Designing a minibinder against a CarD-like transcriptional regulator

Target sequence: MMYRTGTKVVYPTHGVGWIEAIENKEVGGGPQAFYVVRIIGNGMTILVPTKNAKRVGLREVIEASEIPKILAILKKNDLEISSNWNRRFKDNLERIRTGSLFEVALVLRKLVLLQKERSLSFGEKTMLENVRRLIVSEISHASGIDQERAKVLVEQAVGHYR

Starting binder: MSLKDAELLGIFIYNGKIIMIIYEFPDGRFLVIDYDDNGTPTPRVVDEDDAVWISIKFRLVFLRLFREEKRRRKR

Structure prediction before any mutation:
Amino acid sequence: MMYRTGTKVVYPTHGVGWIEAIENKEVGGGPQAFYVVRIIGNGMTILVPTKNAKRVGLREVIEASEIPKILAILKKNDLEISSNWNRRFKDNLERIRTGSLFEVALVLRKLVLLQKERSLSFGEKTMLENVRRLIVSEISHASGIDQERAKVLVEQAVGHYR
Amino acid sequence: MSLKDAELLGIFIYNGKIIMIIYEFPDGRFLVIDYDDNGTPTPRVVDEDDAVWISIKFRLVFLRLFREEKRRRKR
């Protein structure tokens, strides 16, 4: 087992939660151990087979010391952005799928820079809103600052165009 | 391909009710079972590109929007 009860974790795209319990359940071909992951803020619970936690991208919340690196990514201007919508959207989905907050931050920055050049598709607007929320939430939980202050930090970084 | 060969990836619960279950087959495809408010299951088999949206907990709406945008861009 990789995580203990009480550990704060991130489930990709669903955000920050904690390991509420580790339970054995009869599912499919017999008993399996599950992490009971409680997502903060929305009342969702996710049962994750302990043997598949890494495969689904379950991870610990980032260290507060890594927050400056996340903010630096949100300020980048030298990012390659494909003009092909299919390649662009697929690349962004692949980055989000990694579960890495560094990769999610790259997706947010790319979408912000693209938005300066043209209208985002509905799917891209939805993706931007979701990745912004995920970054704000994880920064808040990693540093212990409230959501509104974390939102300001992210907005200030995203608004940097140099 | 049989369900007993699939790996259970997650069970999603909201308000005490199961809303989704995700399995992965050995060939990399996913079985996603969505449950409505009455508990009625709707199973779907999706490939890796579609399943990133679903298995990362993006709902069917997000997957549908991706496919619709893809069709528009082809023109």

All structures and binding outcomes here are computed predictions, not measurements.

Step 1. Q: Does changing the binder by Phe12→Glu + Ile13→Leu + Glu48→Asp raise, lower or preserve predicted binding? A: It lowers it. On the binder's first strand, Phe12 lies against target Tyr11, His14 and Ile46; glutamate hydrogen-bonds to His14 but loses Tyr11. Leu13 keeps the backbone pairing with target Thr45, helical Asp48 loses the salt bridge to target Arg97, and the binder shifts. Replacing a buried-type aromatic with a charge may be the cost, though no change is isolated here. The starting binder remains the working design.

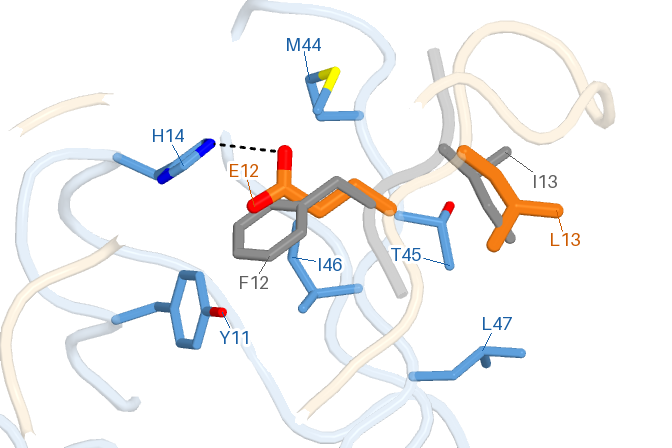
Phe12→Glu and Ile13→Leu near target Tyr11, His14, Thr45 and Ile46, with old side chains gray, new ones orange and target residues blue. Throughout, dashed lines are the polar contacts of just the one model drawn; the description keeps to bonds found in a majority of the models.

Step 2. Q: Would the Lys70→Arg variant be a stronger or weaker candidate for binding? A: Neither; it is predicted to be equivalent. Lys70, on the binder's helix, only grazes target Trp85 and Asn86. Arginine's flat tip can rest on aromatic rings, and it does reach Trp85, while binder Glu48 loses its salt bridge. Lysine stays.

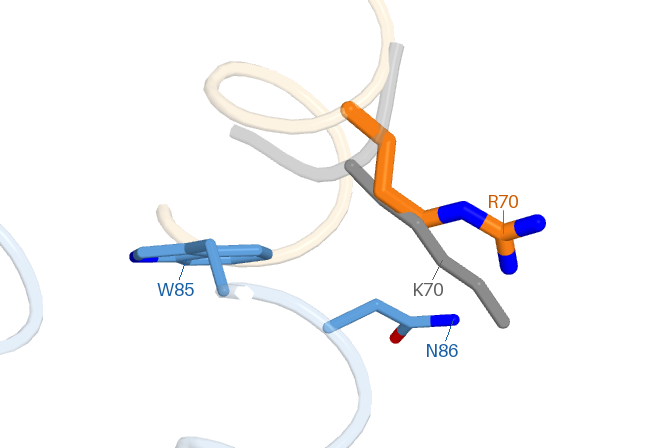
Lys70→Arg beside target Trp85 and Asn86.

Step 3. Q: Is predicted binding impaired by Glu24→Gln + Ile56→Lys + Lys57→Phe? A: No, it is preserved. On the second strand, Gln24 replaces a salt bridge to target Arg55 with a hydrogen bond. In the helix, Lys56 gives up isoleucine's contacts with target Thr13 and His14, and Phe57 finds no lasting partner. Binder Glu7 switches from target Lys51 to Arg55, perhaps compensating. None of the changes is kept.

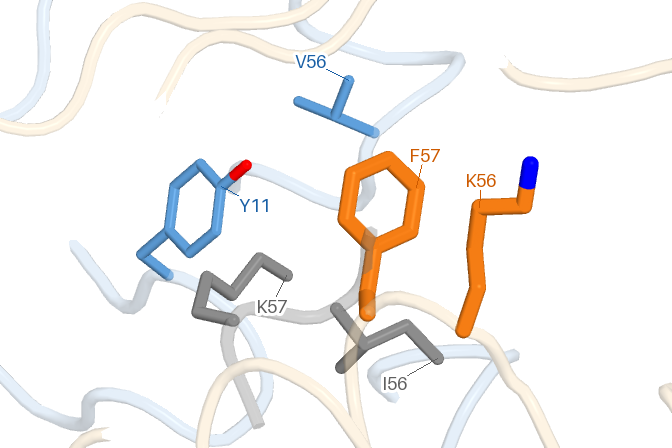
Ile56→Lys and Lys57→Phe with target Tyr11 and Val56, the old binder overlaid on the new pose.

Step 4. Q: Is the Glu7→Asp variant predicted to bind worse than the working design? A: No, they are comparable. Glu7, on the first strand, forms a salt bridge with target Lys51 and a hydrogen bond with Asn52. The shorter aspartate pairs with target Arg55 instead, apparently an even trade between positive neighbours. Glu7 remains.

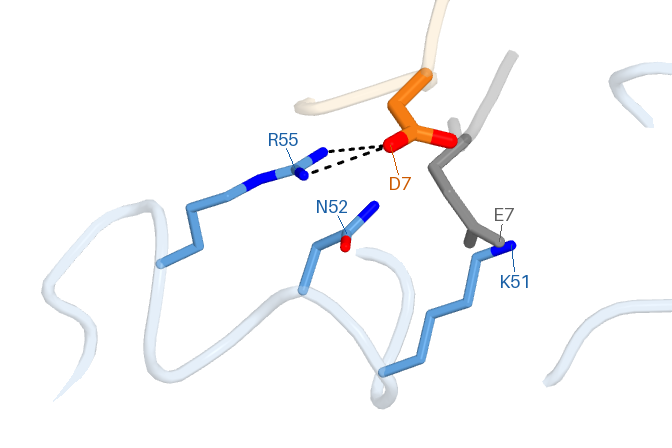
Glu7→Asp among target Lys51, Asn52 and Arg55.

Step 5. Q: Up, down or flat: predicted binding after Glu48→Asp alone? A: Flat. One carbon shorter, aspartate loses target Arg97, the binder shifts, and binder Asp49 loses its salt bridge to target Lys90. These helix charge pairs seem dispensable, which points to the strand changes as the likelier trouble in step 1. Glu48 is retained.

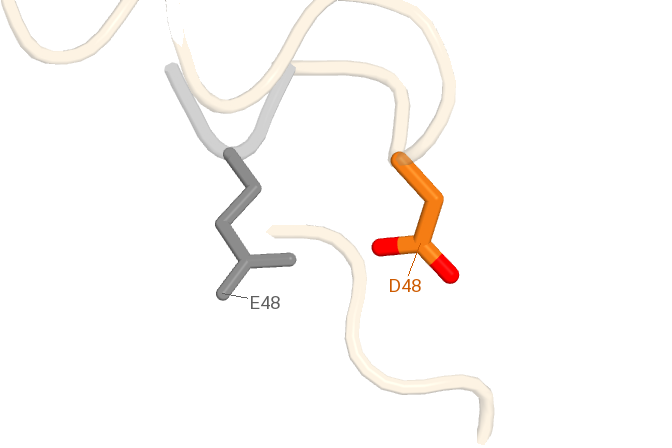
Glu48→Asp, with the old binder overlaid on the new pose and no target residue near enough to draw.

Step 6. Q: Does Gly10→Ser raise, lower or preserve predicted binding? A: It raises it. Gly10, in the first strand, has no side chain and only brushes target Leu47 and Pro49. Serine sits against target Tyr11 and hydrogen-bonds to it. Binder Leu9 also gains target Arg55, Phe12 gains target Met44, and Ser55 bonds to target Thr13. The small hydroxyl probably fills a gap, and replacing flexible glycine may steady the strand. Ser10 joins the working design.

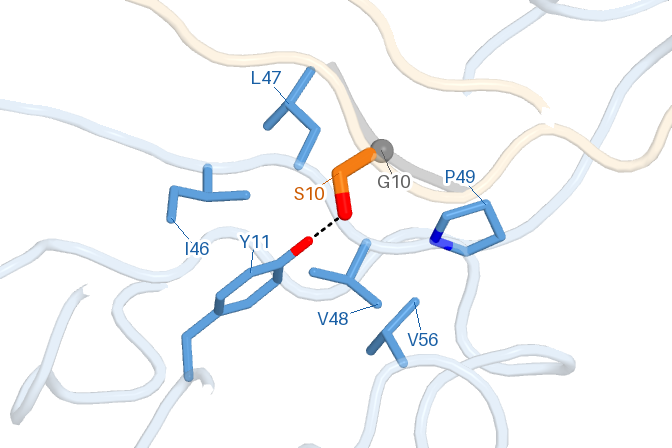
Gly10→Ser near target Tyr11, Leu47 and Pro49.

Step 7. Q: Would Leu63→Ile make a stronger or weaker candidate? A: Neither, the prediction suggests. Helical Leu63 sits just at the edge of target Asn42 and Arg133. Isoleucine settles against Arg133, but binder Ser55 loses its hydrogen bonds to target Thr13 and His14, and binder Phe62 leaves Asn42. The change is set aside.

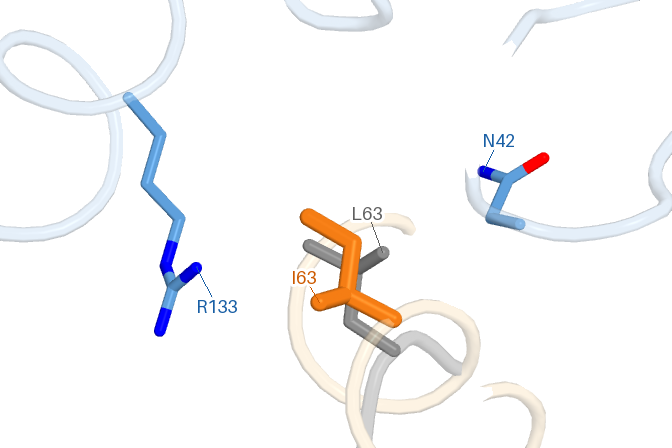
Leu63→Ile beside target Asn42 and Arg133.

Step 8. Q: Does Glu7→Val impair predicted binding? A: No, it is preserved. Valine cannot make glutamate's salt bridge to target Lys51 or its hydrogen bond to Asn52, and keeps only the contact with Arg55. Such polar bonds may be worth little when water competes for them. The working design keeps Glu7.

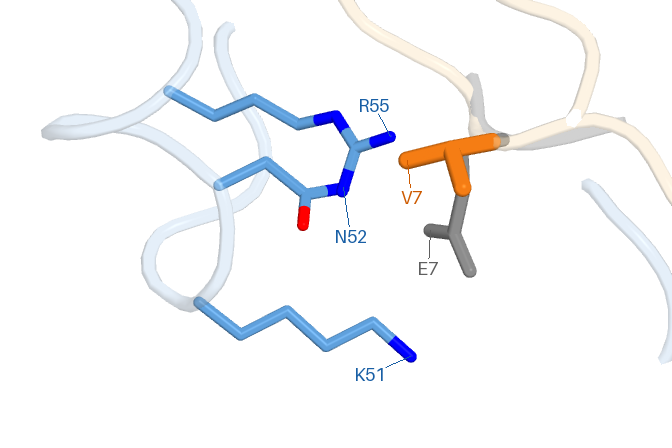
Glu7→Val near target Lys51, Asn52 and Arg55.

Step 9. Q: Is Phe12→Leu + Tyr14→Ala + Ile56→Leu predicted to bind worse than the working design? A: Yes, worse. Leu12 holds target His14, Met44 and Ile46 but loses Tyr11. Ala14, further along the strand, loses tyrosine's contact with target Gly43. Leu56 keeps target Thr13 and Asn130 but lets go of Ile96. Each loses some packing, so the blame cannot be assigned to one. All are dropped.

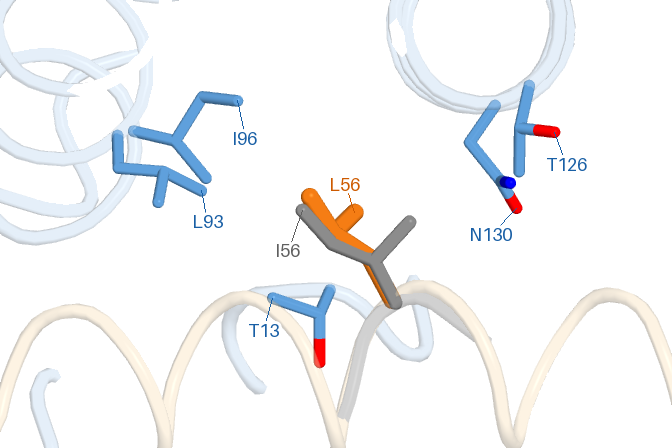
Ile56→Leu near target Thr13, Ile96 and Asn130.

Step 10. Q: Up, down or flat: predicted binding after Glu24→Tyr + Trp53→Met + Ile56→Arg? A: Down. Tyr24 still hydrogen-bonds to target Arg55, but Met53 and Arg56 make no steady contact, and the binder moves. Trp53 had spanned target Phe89, Leu93, Gly123 and Thr126, with Ile56 against Thr13, Ile96 and Asn130. Since position 56 lost its contacts harmlessly in step 3, albeit before Ser10, losing the broad tryptophan ring is the likelier cause. The working design stands.

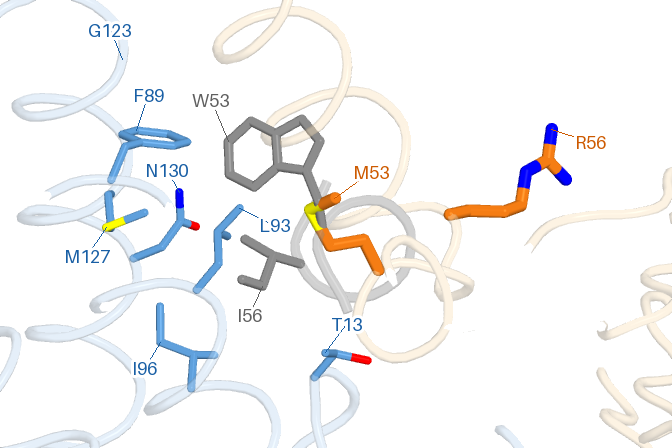
Trp53→Met and Ile56→Arg facing target Thr13, Phe89, Leu93 and Ile96.

Step 11. Q: Does Leu8→Val + Ile11→Val + Leu63→Met raise, lower or preserve predicted binding? A: It preserves it. Val8 trades target Phe34 for Gly28, keeping Pro49 and its backbone bond to Asn52. Val11 retains the backbone pairing with target Leu47 and adds Val27, while Met63 reaches target Asn42. Valine is hydrophobic and favors strands, which may explain the tolerance. Nothing is carried forward.

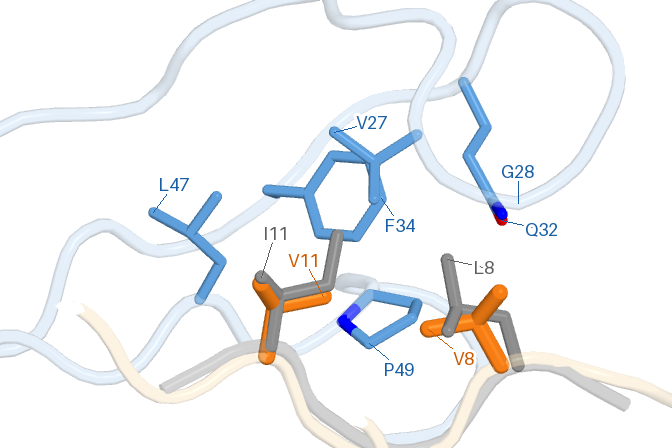
Leu8→Val and Ile11→Val near target Val27, Phe34, Leu47 and Pro49.

Step 12. Q: Would Glu7→Thr + Phe12→Met + Phe62→Leu be a stronger or weaker candidate? A: Neither; it is modelled as equivalent. Thr7 leaves target Lys51 and Asn52 and hydrogen-bonds to Arg55. Helical Leu62 keeps target Met44 but loses Asn42. Met12 covers the same target residues as phenylalanine, including the Tyr11 that glutamate and leucine missed, so a long nonpolar side chain may suffice there. The changes are not adopted.

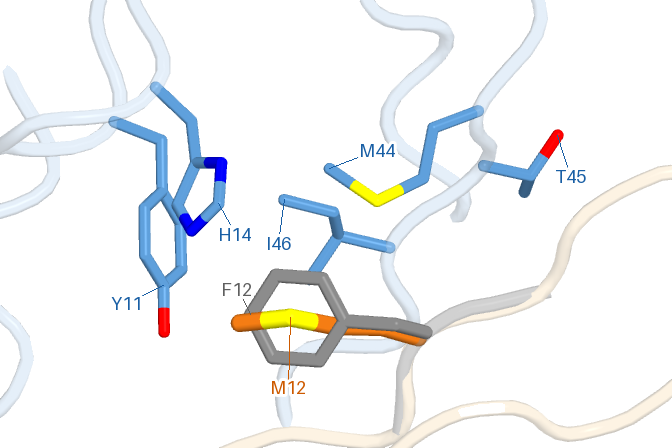
Phe12→Met against target Tyr11, His14, Met44 and Ile46.

Step 13. Q: Is predicted binding impaired by Leu63→Phe? A: No, it is preserved. The ring reaches target Arg133, which leucine only skims, while binder Ser55 and Phe62 lose the same contacts as in step 7. This position seems indifferent to hydrophobic shape, and Leu63 stays.

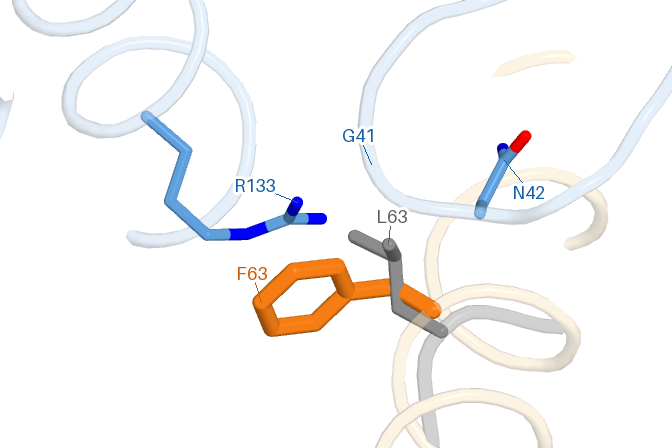
Leu63→Phe near target Gly41, Asn42 and Arg133.

Step 14. Q: Is Leu60→Gln predicted to bind worse than the working design? A: No, they are comparable. Helical Leu60 lies across target Thr126, Glu129 and Asn130; glutamine keeps only Thr126, while binder Val52 gains target Ile96. The patch is polar, so covering it with leucine may earn little. Leu60 remains.

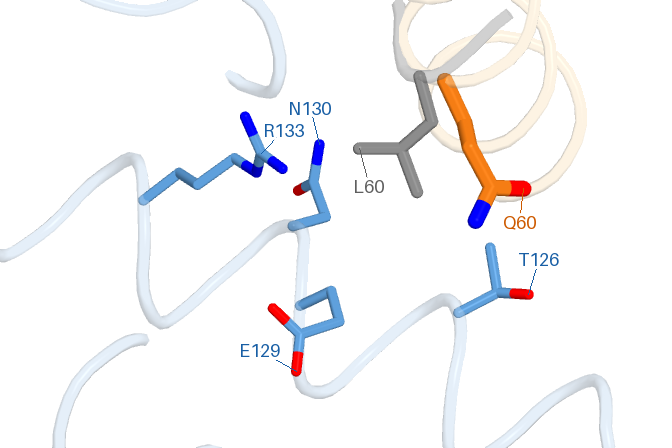
Leu60→Gln beside target Thr126, Glu129 and Asn130.

Step 15. Q: Up, down or flat: predicted binding after Leu8→Gln + Ile11→His + Glu24→Val? A: Sharply down. The variant cannot be placed reliably on the target, so its contacts are unknown. Leu8 had rested on target Phe34 and Pro49, Ile11 on Leu47, and Glu24 had paired with Arg55. Valines at 8 and 11 were tolerated, so polar side chains on this hydrophobic stretch are plausible culprits, though Val24 may contribute. All are discarded.

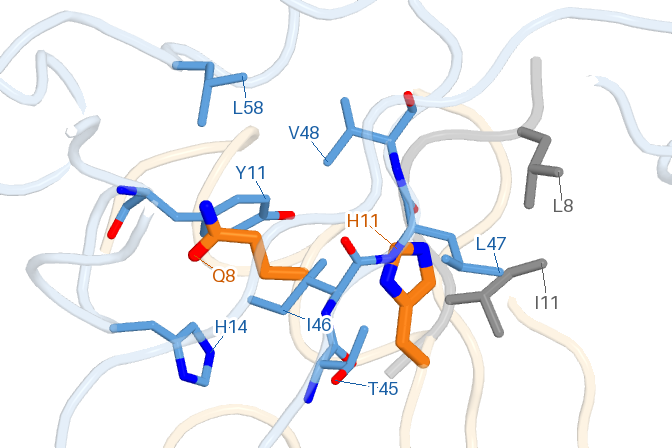
Ile11→His and Leu8→Gln overlaid on the earlier design's pose, near target Tyr11, Ile46 and Leu47.

Step 16. Q: Does Glu48→Lys + Phe58→His + Arg59→His raise, lower or preserve predicted binding? A: It raises it. In the helix, Lys48 turns the salt bridge with target Arg97 into a meeting of like charges, and His58 only grazes target His14 and Met44, where phenylalanine sat firmly. His59 stays against His14 but moves its hydrogen bond from that residue's backbone to target Thr13's. Binder Leu63 gains target Arg133, and binder Asp49 no longer sits near the like-charged target Glu94. These contacts do not clearly explain the gain, and no single change can be credited. All three enter the working design.

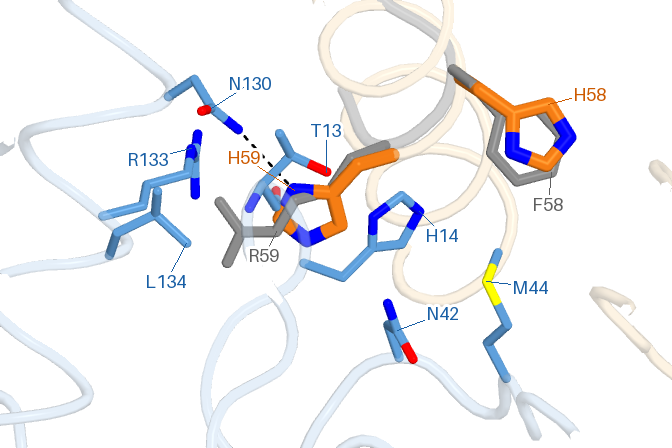
Arg59→His and Phe58→His near target Thr13, His14 and Met44.

Step 17. Q: Would Met1→Phe + Val52→Thr + Leu63→Ile be a stronger or weaker candidate? A: Neither, by the prediction. The binder's first residue has no steady target contact in either form. Helical Thr52, shaped much like valine, keeps target Leu93 and Arg97, and Ile63 keeps target Arg133 while losing Asn42. The working design is unchanged.

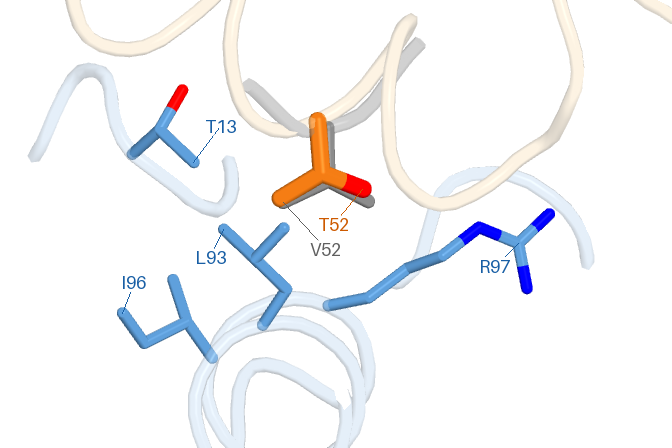
Val52→Thr near target Leu93, Ile96 and Arg97.

Step 18. Q: Is predicted binding impaired by Glu7→Arg + Trp53→Arg + Ile56→Gln? A: Yes, impaired. Arg7 loses the salt bridge to target Lys51 and brings a positive charge next to Arg55. Arg53 retains target Phe89 but gives up Leu93, Gly123, Thr126 and Met127. Gln56 hydrogen-bonds to target Asn130 but leaves Ile96. Lost hydrophobic cover and charge repulsion could both contribute. None is kept.

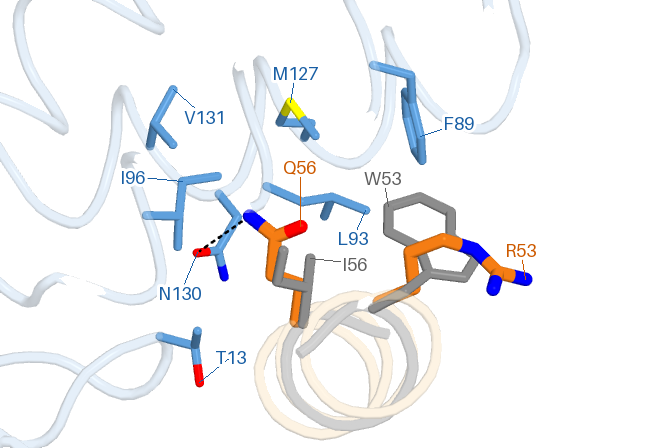
Ile56→Gln and Trp53→Arg near target Phe89, Leu93, Met127 and Asn130.

The best design carries Gly10→Ser + Glu48→Lys + Phe58→His + Arg59→His. Its interface is modelled with confidence, and it is predicted to bind far better than the starting binder.

Final binder: MSLKDAELLSIFIYNGKIIMIIYEFPDGRFLVIDYDDNGTPTPRVVDKDDAVWISIKHHLVFLRLFREEKRRRKR

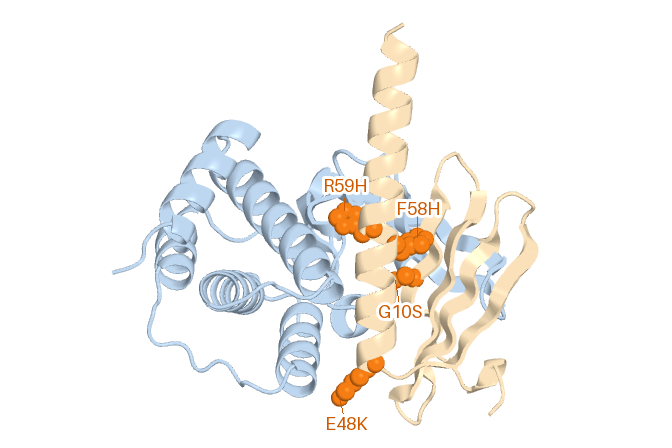
The final complex, with the target pale blue, the binder pale orange and the changed side chains as orange spheres.

The predictions favor a binder strand whose residues 11 and 13 pair, backbone to backbone, with target Leu47 and Thr45. Along it they favor hydrophobic side chains at 8 and 11, serine over glycine at 10, and phenylalanine or methionine at 12, reaching target Tyr11. On the binder's helix, they favor Trp53 over the target patch around Phe89 and Leu93, with Ile56 beside it, although these two are never tested singly. Lys48, His58 and His59 are favored as a set.

Binder positions 7, 60, 63 and 70 accept alternatives, and the salt bridges at 7 and 48 appear optional. The changes to avoid, each inferred from combined changes, are polar residues at 8 and 11, a charge at 12, the loss of Trp53, and possibly a positive charge at 7 beside target Arg55.